Reading an antibody interface on TonB: a residue-by-residue study

The binder covers a surface built from the edges of strands and the loops beside them, rich in serine and glycine, with a few nonpolar patches and scattered positive charges. It belongs to the energy transducer TonB from Sphingorhabdus. The binder is an antibody Fv, with a heavy chain variable domain (HC) and a light chain variable domain (LC). Structures and outcomes here are all computed, not measured, so every effect is a plausible prediction still awaiting an experiment.

Target sequence: MAMKPILYTGICAAMLCAAPCSASSAEGSGVASSVEAITADYPVRALREGRQGTVIVQVTVAPDGRPKSCLVSSSSGHADLDRAACTSAMRAGGFPPISAQAGERHYLRKAEFRIEE
Starting design: VH: QVQLVQSGAEVKKPGASVKVSCKASGYTFTGYFISWVRQAPGQGIEWMGWINPEEGDPNYAQKVQGRVTMTTDRSTSTAYMDLRSLRSDDTAVYYCARFTSPGRPGPRSGGNDWVWGQGTTVTVSS VL: DVVMTQSPLSLPVTLGQPASISCRSSQSLQLEPGNNYLNWFQQRPGQSPRRLIYKASNRDSGVPDRFSGSGSGTDFTLKISRVEAEDVGFYYCMQYLLVPYTFGGGTKVEIK

Computed backbone of the complex, before any changes:
């Protein structure tokens, strides 16, 4: 029986695009949160035991881009998947520095843990 | 069928602690999360945190971080919320609520069925 | 924290007439198109809250079809097409996209 995790890869187009990329989201724009998909390591026991689900995590980031903490905002229902999502989100980076006056930011990251077949 | 029954009303002095229980029945206890919220007299509703009974991993609101402990006892299907260093502005009705985590795969779109306990009045007065 | 602002705070309504409650969030609650992380709850006098609407527009099981939710992003509305006596009470919106989950201040619906 072959079980393969499905990985969402989606370093979002927002990182590739537009000339005015350095933005703006920091200065009280307060506009729509967007979620970026991440690839998380599937915990071995979870994969073996068939645990699946989707995790949305909230990473708090200092102005210099350093991730400070991670909270689960939408749980998969399984603690090992939730921890794997936070661990992966904290390591993945993608948190550009901004003005120190902007304060801390929250970033949403989505990890999907799915087993095909 | 699904039922959450909470412990009775409490009257406390400032500086004391309170532990509210929430006994669940009619469903598989470890399959759902328990949220704790409170509602001060004549006020809105404030979320305090949730706990995953499967592994006992709580997630606390920052406002109560450091004063609250949420636990579960799987053998009795009971969730507990212990609030310490009570102040008069902790006077409220405290609710537990079962909910389905939104990221759990399952048959139901949206999946989240919030079922509330009857509430526990905690009064903190000198 | 995401601030949730409801209006009106008090809504006297004549039986059989429509009612409309607004909820506004300080940031978008939409991650995917059509997926807004907003619940509506009803709290009848002396009772625990009950969920009416999830994901902004989906009625919960057993909720009468006179209740409907709409909106996206930062602006949401709960409508009661014809108010009945049993609809008296407080109504709260709640966001569950960001921790801590936060509630609106509530709207009291009463019969005038």
């Amino acid at each position: 029986m072959a079980m393969k995790p499905i990985l969402y890869t989606g370093i979002c187009a927002a990182m590739l695009c537009a000339a005015p990329c350095s933005a703006s989201s920091a200065e009280g724009s307060g506009v729509a949160s967007s979620v970026e998909a991440i690839t998380a390591d599937y915990p071995v026991r979870a994969l073996r035991e068939g645990r699946q689900g989707t995790v949305i995590v909230q990473v708090t980031v200092a102005p210099d881009g350093r991730p400070k903490s991670c909270l689960v905002s939408s749980s998969s229902g399984h603690a090992d998947l939730d921890r794997a999502a936070c661990t992966s989100a904290m390591r993945a980076g993608g948190f550009p520095p901004i003005s120190a006056q902007a304060g801390e930011r929250h970033y949403l990251r989505k990890a999907e843990f799915r087993i095909e077949e | 069928q699904v039922q959450l029954v909470q412990s009775g009303a409490e009257v406390k002095k400032p500086g004391a602690s309170v532990k509210v229980s929430c006994k669940a029945s009619g469903y598989t206890f470890t399959g759902y999360f328990i949220s704790w919220v409170r509602q001060a007299p004549g006020q809105g509703i404030e979320w305090m945190g949730w706990i995953n009974p499967e592994e006992g991993d709580p997630n606390y609101a920052q406002k109560v971080q450091g004063r609250v402990t949420m636990t579960t006892d799987r053998s009795t299907s009971t969730a507990y919320m212990d609030l310490r260093s009570l102040r008069s502005d902790d006077t409220a009705v405290y609710y537990c609520a079962r909910f389905t985590s939104p990221g759990r795969p399952g048959p139901r779109s949206g999946g989240n069925d919030w079922v509330w306990g009857q509430g526990t009045t905690v009064t903190v007065s000198s | 924290d995401v601030v949730m602002t409801q209006s009106p705070l008090s809504l006297p309504v004549t039986l059989g007439q429509p009612a409309s409650i607004s909820c506004r969030s300080s940031q978008s609650l939409q991650l995917e198109p059509g997926n807004n992380y907003l619940n509506w709850f009803q709290q009848r006098p002396g009772q625990s809250p009950r969920r009416l609407i999830y994901k902004a527009s989906n009625r919960d099981s057993g909720v009468p079809d006179r209740f409907s939710g709409s909106g996206s992003g930062t602006d949401f509305t709960l409508k009661i097409s014809r108010v009945e006596a049993e609809d008296v009470g407080f109504y709260y919106c709640m966001q569950y996209l960001l921790v801590p989950y936060t509630f609106g201040g509530g709207t009291k619906v009463e019969i005038k």

Residues are numbered sequentially along each chain shown. In the starting model, HC loops lie over target residues such as T54, S75 and G77, while LC loops cover V35, I56, Q58, S73 and L108 and reach K110. Each round changes the parent, meaning the best design so far. A mutation is carried forward only if the result is predicted to beat the parent.

Round 1. Q: What happens when HC E54->Q, in CDR-H2, is joined by LC L97->V, in CDR-L3?
A: The pair is predicted to be harmless, with affinity about unchanged, and the parent stays. HC E54 only grazes target G77 and H78, and Q54 still grazes G77. LC V97 keeps its backbone H-bond to target S73 but loses the contact of L97 with L108, probably because valine is smaller. That backbone bond may help explain the tolerance.

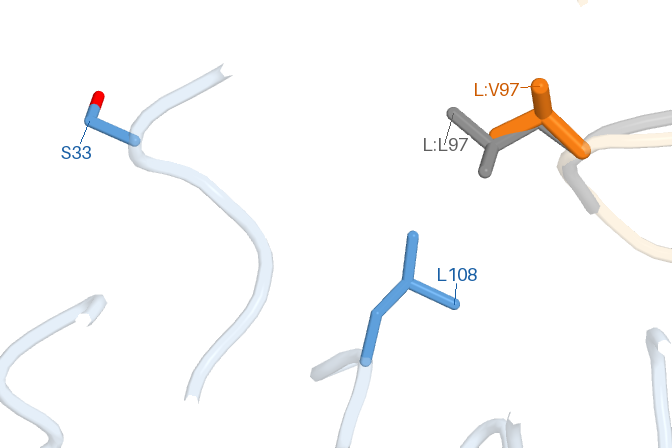
Close-up of LC L97->V with target residues S33 and L108 in blue, the old side chain gray and the new one orange. Here and below, any dashes link polar atoms that lie close in one sampled model; the text counts only contacts that most of the models share.

Round 2. Q: What does HC N52->V, in CDR-H2, do?
A: It is predicted to weaken binding, so the parent stays. N52 makes light contact with target G77, H78 and A79, whereas V52 holds no lasting contact with the target. A likely reason is polarity: valine's nonpolar side chain cannot hydrogen-bond as asparagine's can.

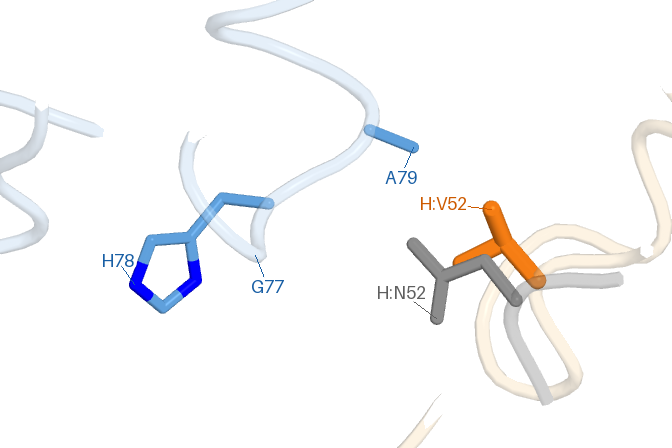
Close-up of HC N52->V with target residues G77, H78 and A79.

Round 3. Q: What does HC R104->Q, in CDR-H3, do?
A: Predicted affinity increases, and Q104 is carried into the new parent. R104 brushes target S75 and S76, while Q104 settles against G77. The neighbouring HC G103 also gains a backbone H-bond to S74. Arginine has no acidic partner among these contacts, so an uncharged polar side chain may suit this serine and glycine stretch better.

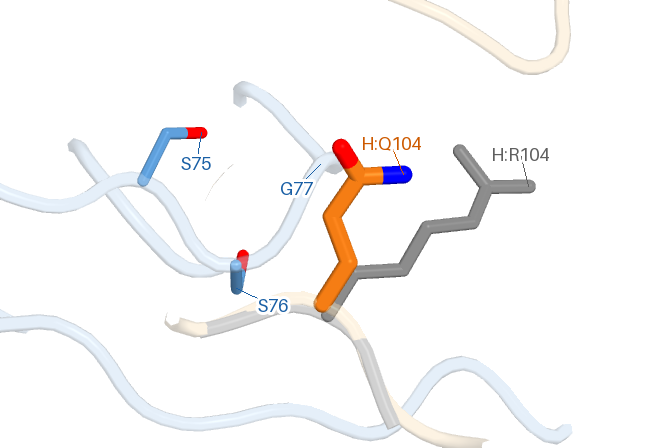
Close-up of HC R104->Q with target residues S75, S76 and G77.

Round 4. Q: Two LC residues change together, Q30->L in CDR-L1 and L98->F in CDR-L3. What is the effect?
A: The pair is predicted to strengthen binding by a large margin, and both mutations join the parent. L98 rests on target Q58, while F98 lies against V31 and L108. At position 30 the contact stays slight, moving from A32 to S33. The larger aromatic ring probably suits the nonpolar V31 and L108, but the two mutations are not tested apart, so the credit stays shared.

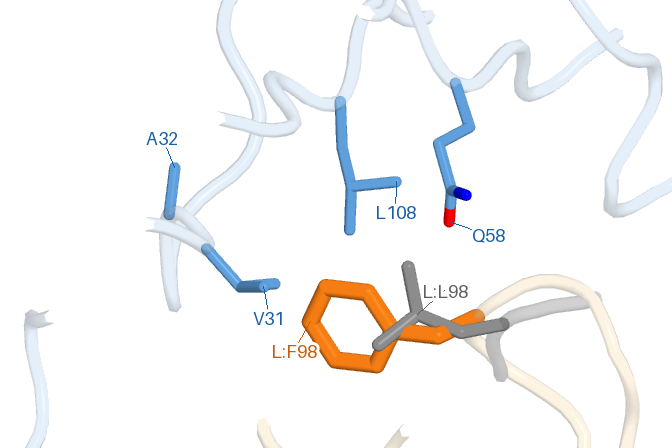
Close-up of LC L98->F with target residues V31, A32, Q58 and L108.

Round 5. Q: The parent now has glutamine at HC 104. What does Q104->T do?
A: It is predicted to be harmful, and Q104 stays. The firm contact of Q104 with target G77 thins to light touches on S75, S76 and G77. HC P105 gains a contact with G53, which does not appear to compensate. Threonine is also uncharged and polar, so its shorter side chain is the likelier problem.

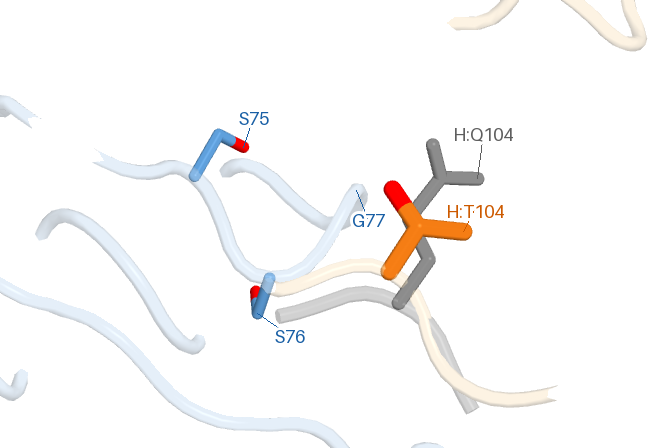
Close-up of HC Q104->T with target residues S75, S76 and G77.

Round 6. Q: What follows from HC G103->L, in CDR-H3, together with LC E32->Q, in CDR-L1?
A: The pair is predicted to weaken binding severely, and the parent stays. In the parent, G103 makes backbone H-bonds with target T54, S74 and S75, and LC E32 forms a salt bridge with K110. The model cannot place the variant reliably, so its new contacts are unknown. Leucine's bulk and the loss of E32's charge are both plausible causes, and this round cannot separate them.

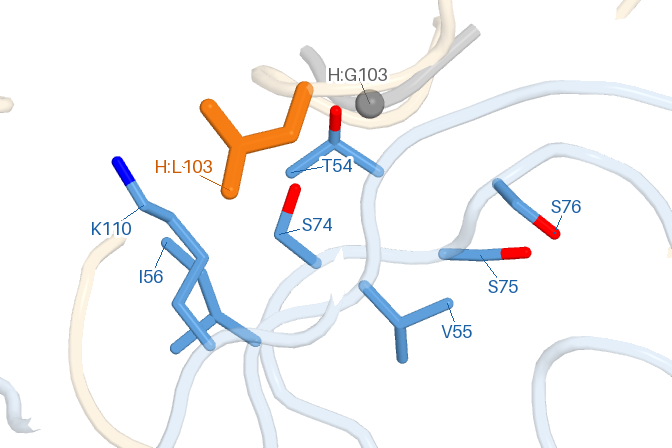
Close-up of HC G103->L, with the variant laid onto the earlier design's pose, and target residues T54, V55, I56, S74, S75, S76 and K110.

Round 7. Q: What do HC P102->Y, in CDR-H3, and LC L31->T, in CDR-L1, do together?
A: Predicted affinity decreases sharply, and neither is kept. Y102 only skims target S74, S75 and S76, much as P102 skims S74. T31 keeps the contact with V35 but loses the one with I56, as might be expected of a smaller, more polar side chain. The whole pose also shifts: HC F33 loses G77, W50 loses S75 and N52 loses its H-bond to the backbone of G77, while N59 gains L71. The share of each mutation is unresolved.

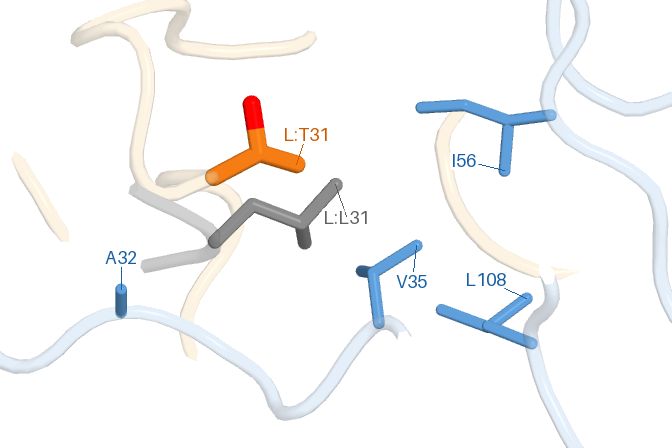
Close-up of LC L31->T with target residues A32, V35, I56 and L108.

Round 8. Q: What does LC Y101->Q, in CDR-L3, do?
A: It is predicted to weaken binding by a large margin, so Y101 stays. The side chain of Y101 hydrogen-bonds to the backbone of target S73, and Q101 keeps no stable contact. The binder moves: HC F33 and W50 lose their contacts around S75 and G77, while LC S26 and Q27 find new ones at R105 and H106. Glutamine can also hydrogen-bond, so the loss may reflect the missing size and aromatic ring of tyrosine.

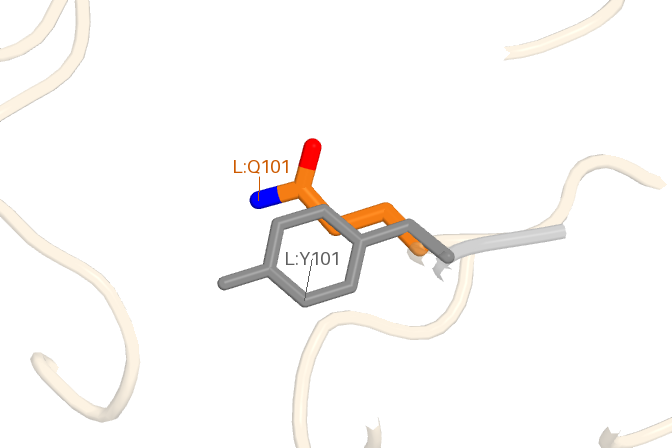
Close-up of LC Y101->Q, with the old binder laid onto the new pose and no target residue close enough to be drawn.

Round 9. Q: What happens when HC E55->R and D57->Q, both in CDR-H2, are made together?
A: Predicted affinity barely moves, and the parent stays. R55 still rests on target A79, as E55 does, but now sits near the like charge of R51. Q57 turns a light touch on A79 and R83 into a firmer contact with A79 and an H-bond to D82. The new contacts may offset the unfavorable charge, though the pair hides each separate effect.

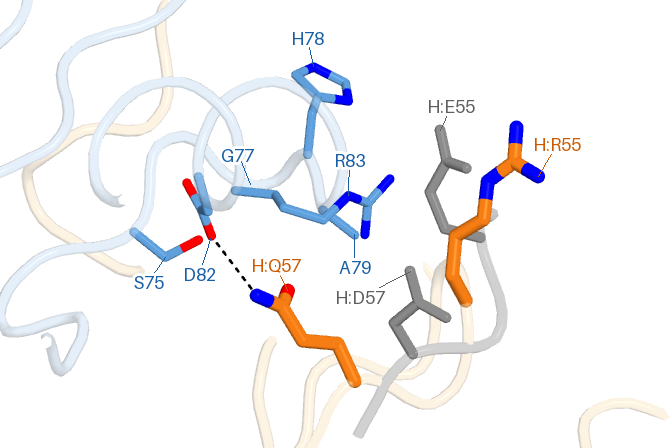
Close-up of HC E55->R/D57->Q with target residues S75, G77, H78, A79, D82 and R83.

Round 10. Q: What does HC S101->G, in CDR-H3, do?
A: It is expected to reduce affinity greatly, so S101 stays. The side chain of S101 rests on target S75 and hydrogen-bonds to its backbone. G101 keeps no lasting contact, the pose shifts, and HC F33 and W50 lose their hold on S75, with F33 also losing G77. Glycine has no hydroxyl to make that H-bond, which probably matters here.

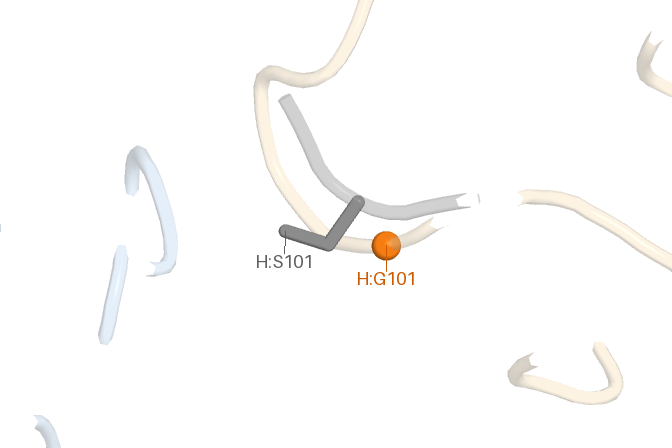
Close-up of HC S101->G, with the old binder laid onto the new pose and no target residue close enough to be drawn.

Round 11. Q: What does LC E32->D, in CDR-L1, do on its own?
A: It is predicted to be harmless, with no real gain, so the parent keeps E32. Both side chains form a salt bridge with target K110. Aspartate is shorter but carries the same negative charge, which is probably why the swap is tolerated.

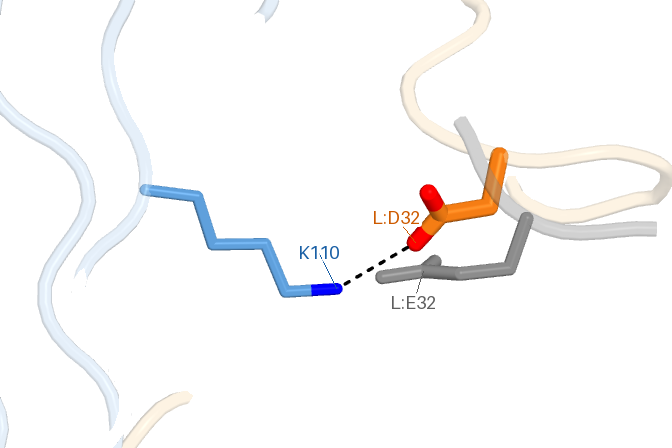
Close-up of LC E32->D with target residue K110.

Round 12. Q: What do HC G103->R, in CDR-H3, and LC F98->E, in CDR-L3, do together?
A: The pair is predicted to be very harmful, and the parent stays. In the parent, G103 makes backbone H-bonds with target T54, S74 and S75, and F98 covers V31 and L108. The variant has no dependable modelled placement, so its contacts cannot be read. Putting a charge in place of F98 beside nonpolar residues is a plausible fault, as is arginine's bulk at 103, but neither is isolated.

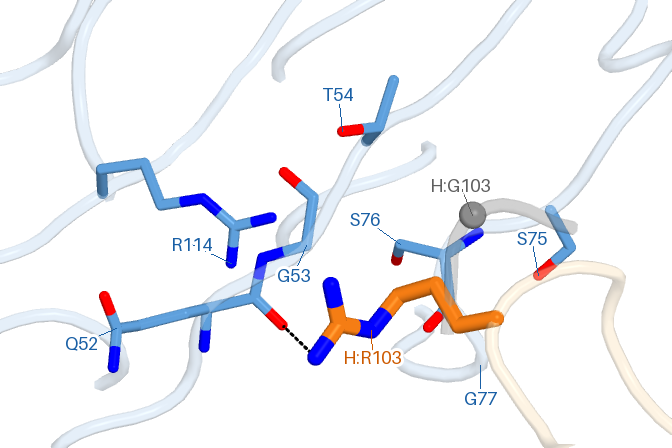
Close-up of HC G103->R with target residues Q52, G53, T54, S75, S76, G77 and R114.

Round 13. Q: What does HC P102->Q, in CDR-H3, do without a partner mutation?
A: Predicted affinity drops by a large margin, and P102 stays. This happens even though Q102 gains H-bonds to target S74 and to the backbone of S75, where P102 makes only slight contact with S74. Elsewhere, HC F33 loses G77, W50 loses S75 and N52 loses its H-bond to the backbone of G77. Perhaps the larger, polar side chain disturbs its neighbours' fit.

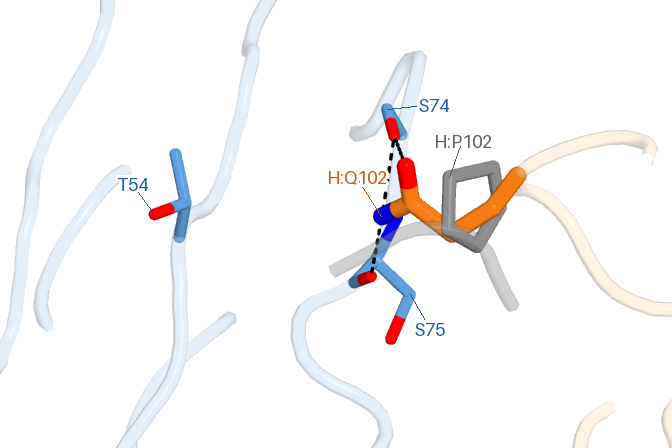
Close-up of HC P102->Q with target residues T54, S74 and S75.

Round 14. Q: What does LC Y37->L, in CDR-L1, do?
A: It is predicted to strengthen binding, and L37 enters the new parent. Its own contact does not explain this, since Y37 rests on target I56 and L37 only skims it. The gains lie elsewhere: HC S101 adds an H-bond to S74, and LC S28 and L30 add backbone H-bonds with S34. The smaller side chain may let the nearby LC loop settle closer.

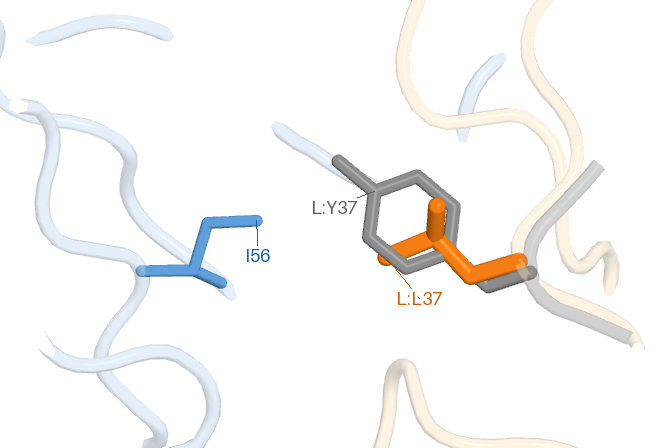
Close-up of LC Y37->L with target residue I56.

Round 15. Q: What does HC G103->F, in CDR-H3, do as a single mutation?
A: It is predicted to weaken binding, so G103 stays. The parent's G103 makes backbone H-bonds with target T54 and S74. F103 loses these and instead lies against T54 and I56, while HC S101 loses its contact with S75 and P105 its contact with Q52. The bulky ring probably gains less than it displaces.

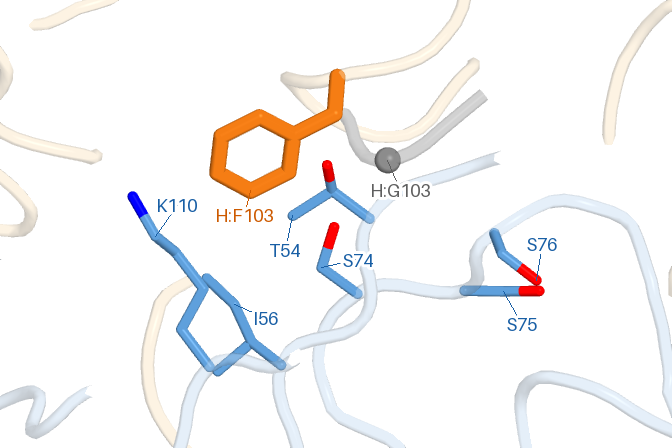
Close-up of HC G103->F with target residues T54, I56, S74, S75, S76 and K110.

The best design overall is the parent left after the last round. It combines HC R104->Q with LC Q30->L/Y37->L/L98->F, and is predicted to bind far better than the starting design.
Final design: VH: QVQLVQSGAEVKKPGASVKVSCKASGYTFTGYFISWVRQAPGQGIEWMGWINPEEGDPNYAQKVQGRVTMTTDRSTSTAYMDLRSLRSDDTAVYYCARFTSPGQPGPRSGGNDWVWGQGTTVTVSS VL: DVVMTQSPLSLPVTLGQPASISCRSSQSLLLEPGNNLLNWFQQRPGQSPRRLIYKASNRDSGVPDRFSGSGSGTDFTLKISRVEAEDVGFYYCMQYLFVPYTFGGGTKVEIK

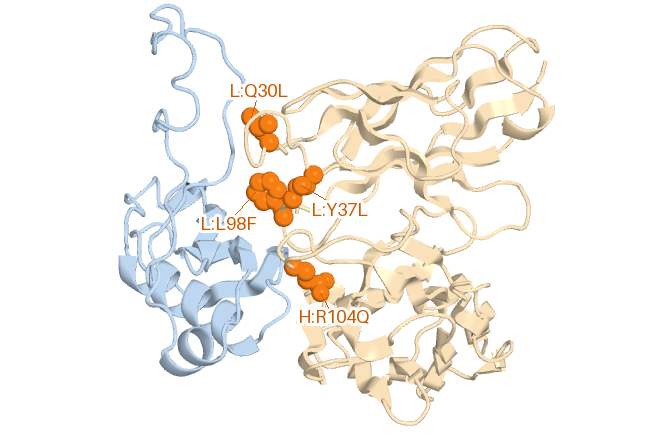
The whole final complex, with the target pale blue, the binder pale orange and the side chains that differ from the start shown as orange spheres.

What does this target want from a binder? Along its serine and glycine stretch, the predictions favor a compact, polar HC surface. They favor glycine at HC 103, where phenylalanine alone is harmful and leucine and arginine fail in company. They favor serine at 101 for its small hydroxyl side chain, proline at 102, and asparagine rather than valine at 52. At 104 they favor glutamine, uncharged and longer than threonine. HC F33 and W50 are never mutated, but their contacts with S75 and G77 often vanish in the weaker variants.

On the LC side, the predictions favor tyrosine at 101, hydrogen-bonding to the backbone of S73, and probably an aromatic residue at 98 over V31, S34 and L108. Leucine is favored over tyrosine at 37. An acid at 32 suits K110, and either length serves; losing its charge looks risky but is tested only alongside another mutation. HC 54, 55 and 57 and LC 97 look more forgiving, though only in paired tests. The main things to avoid are bulk at HC 103, loss of the side chains at HC 101 and LC 101, and, with less certainty, a charge at LC 98.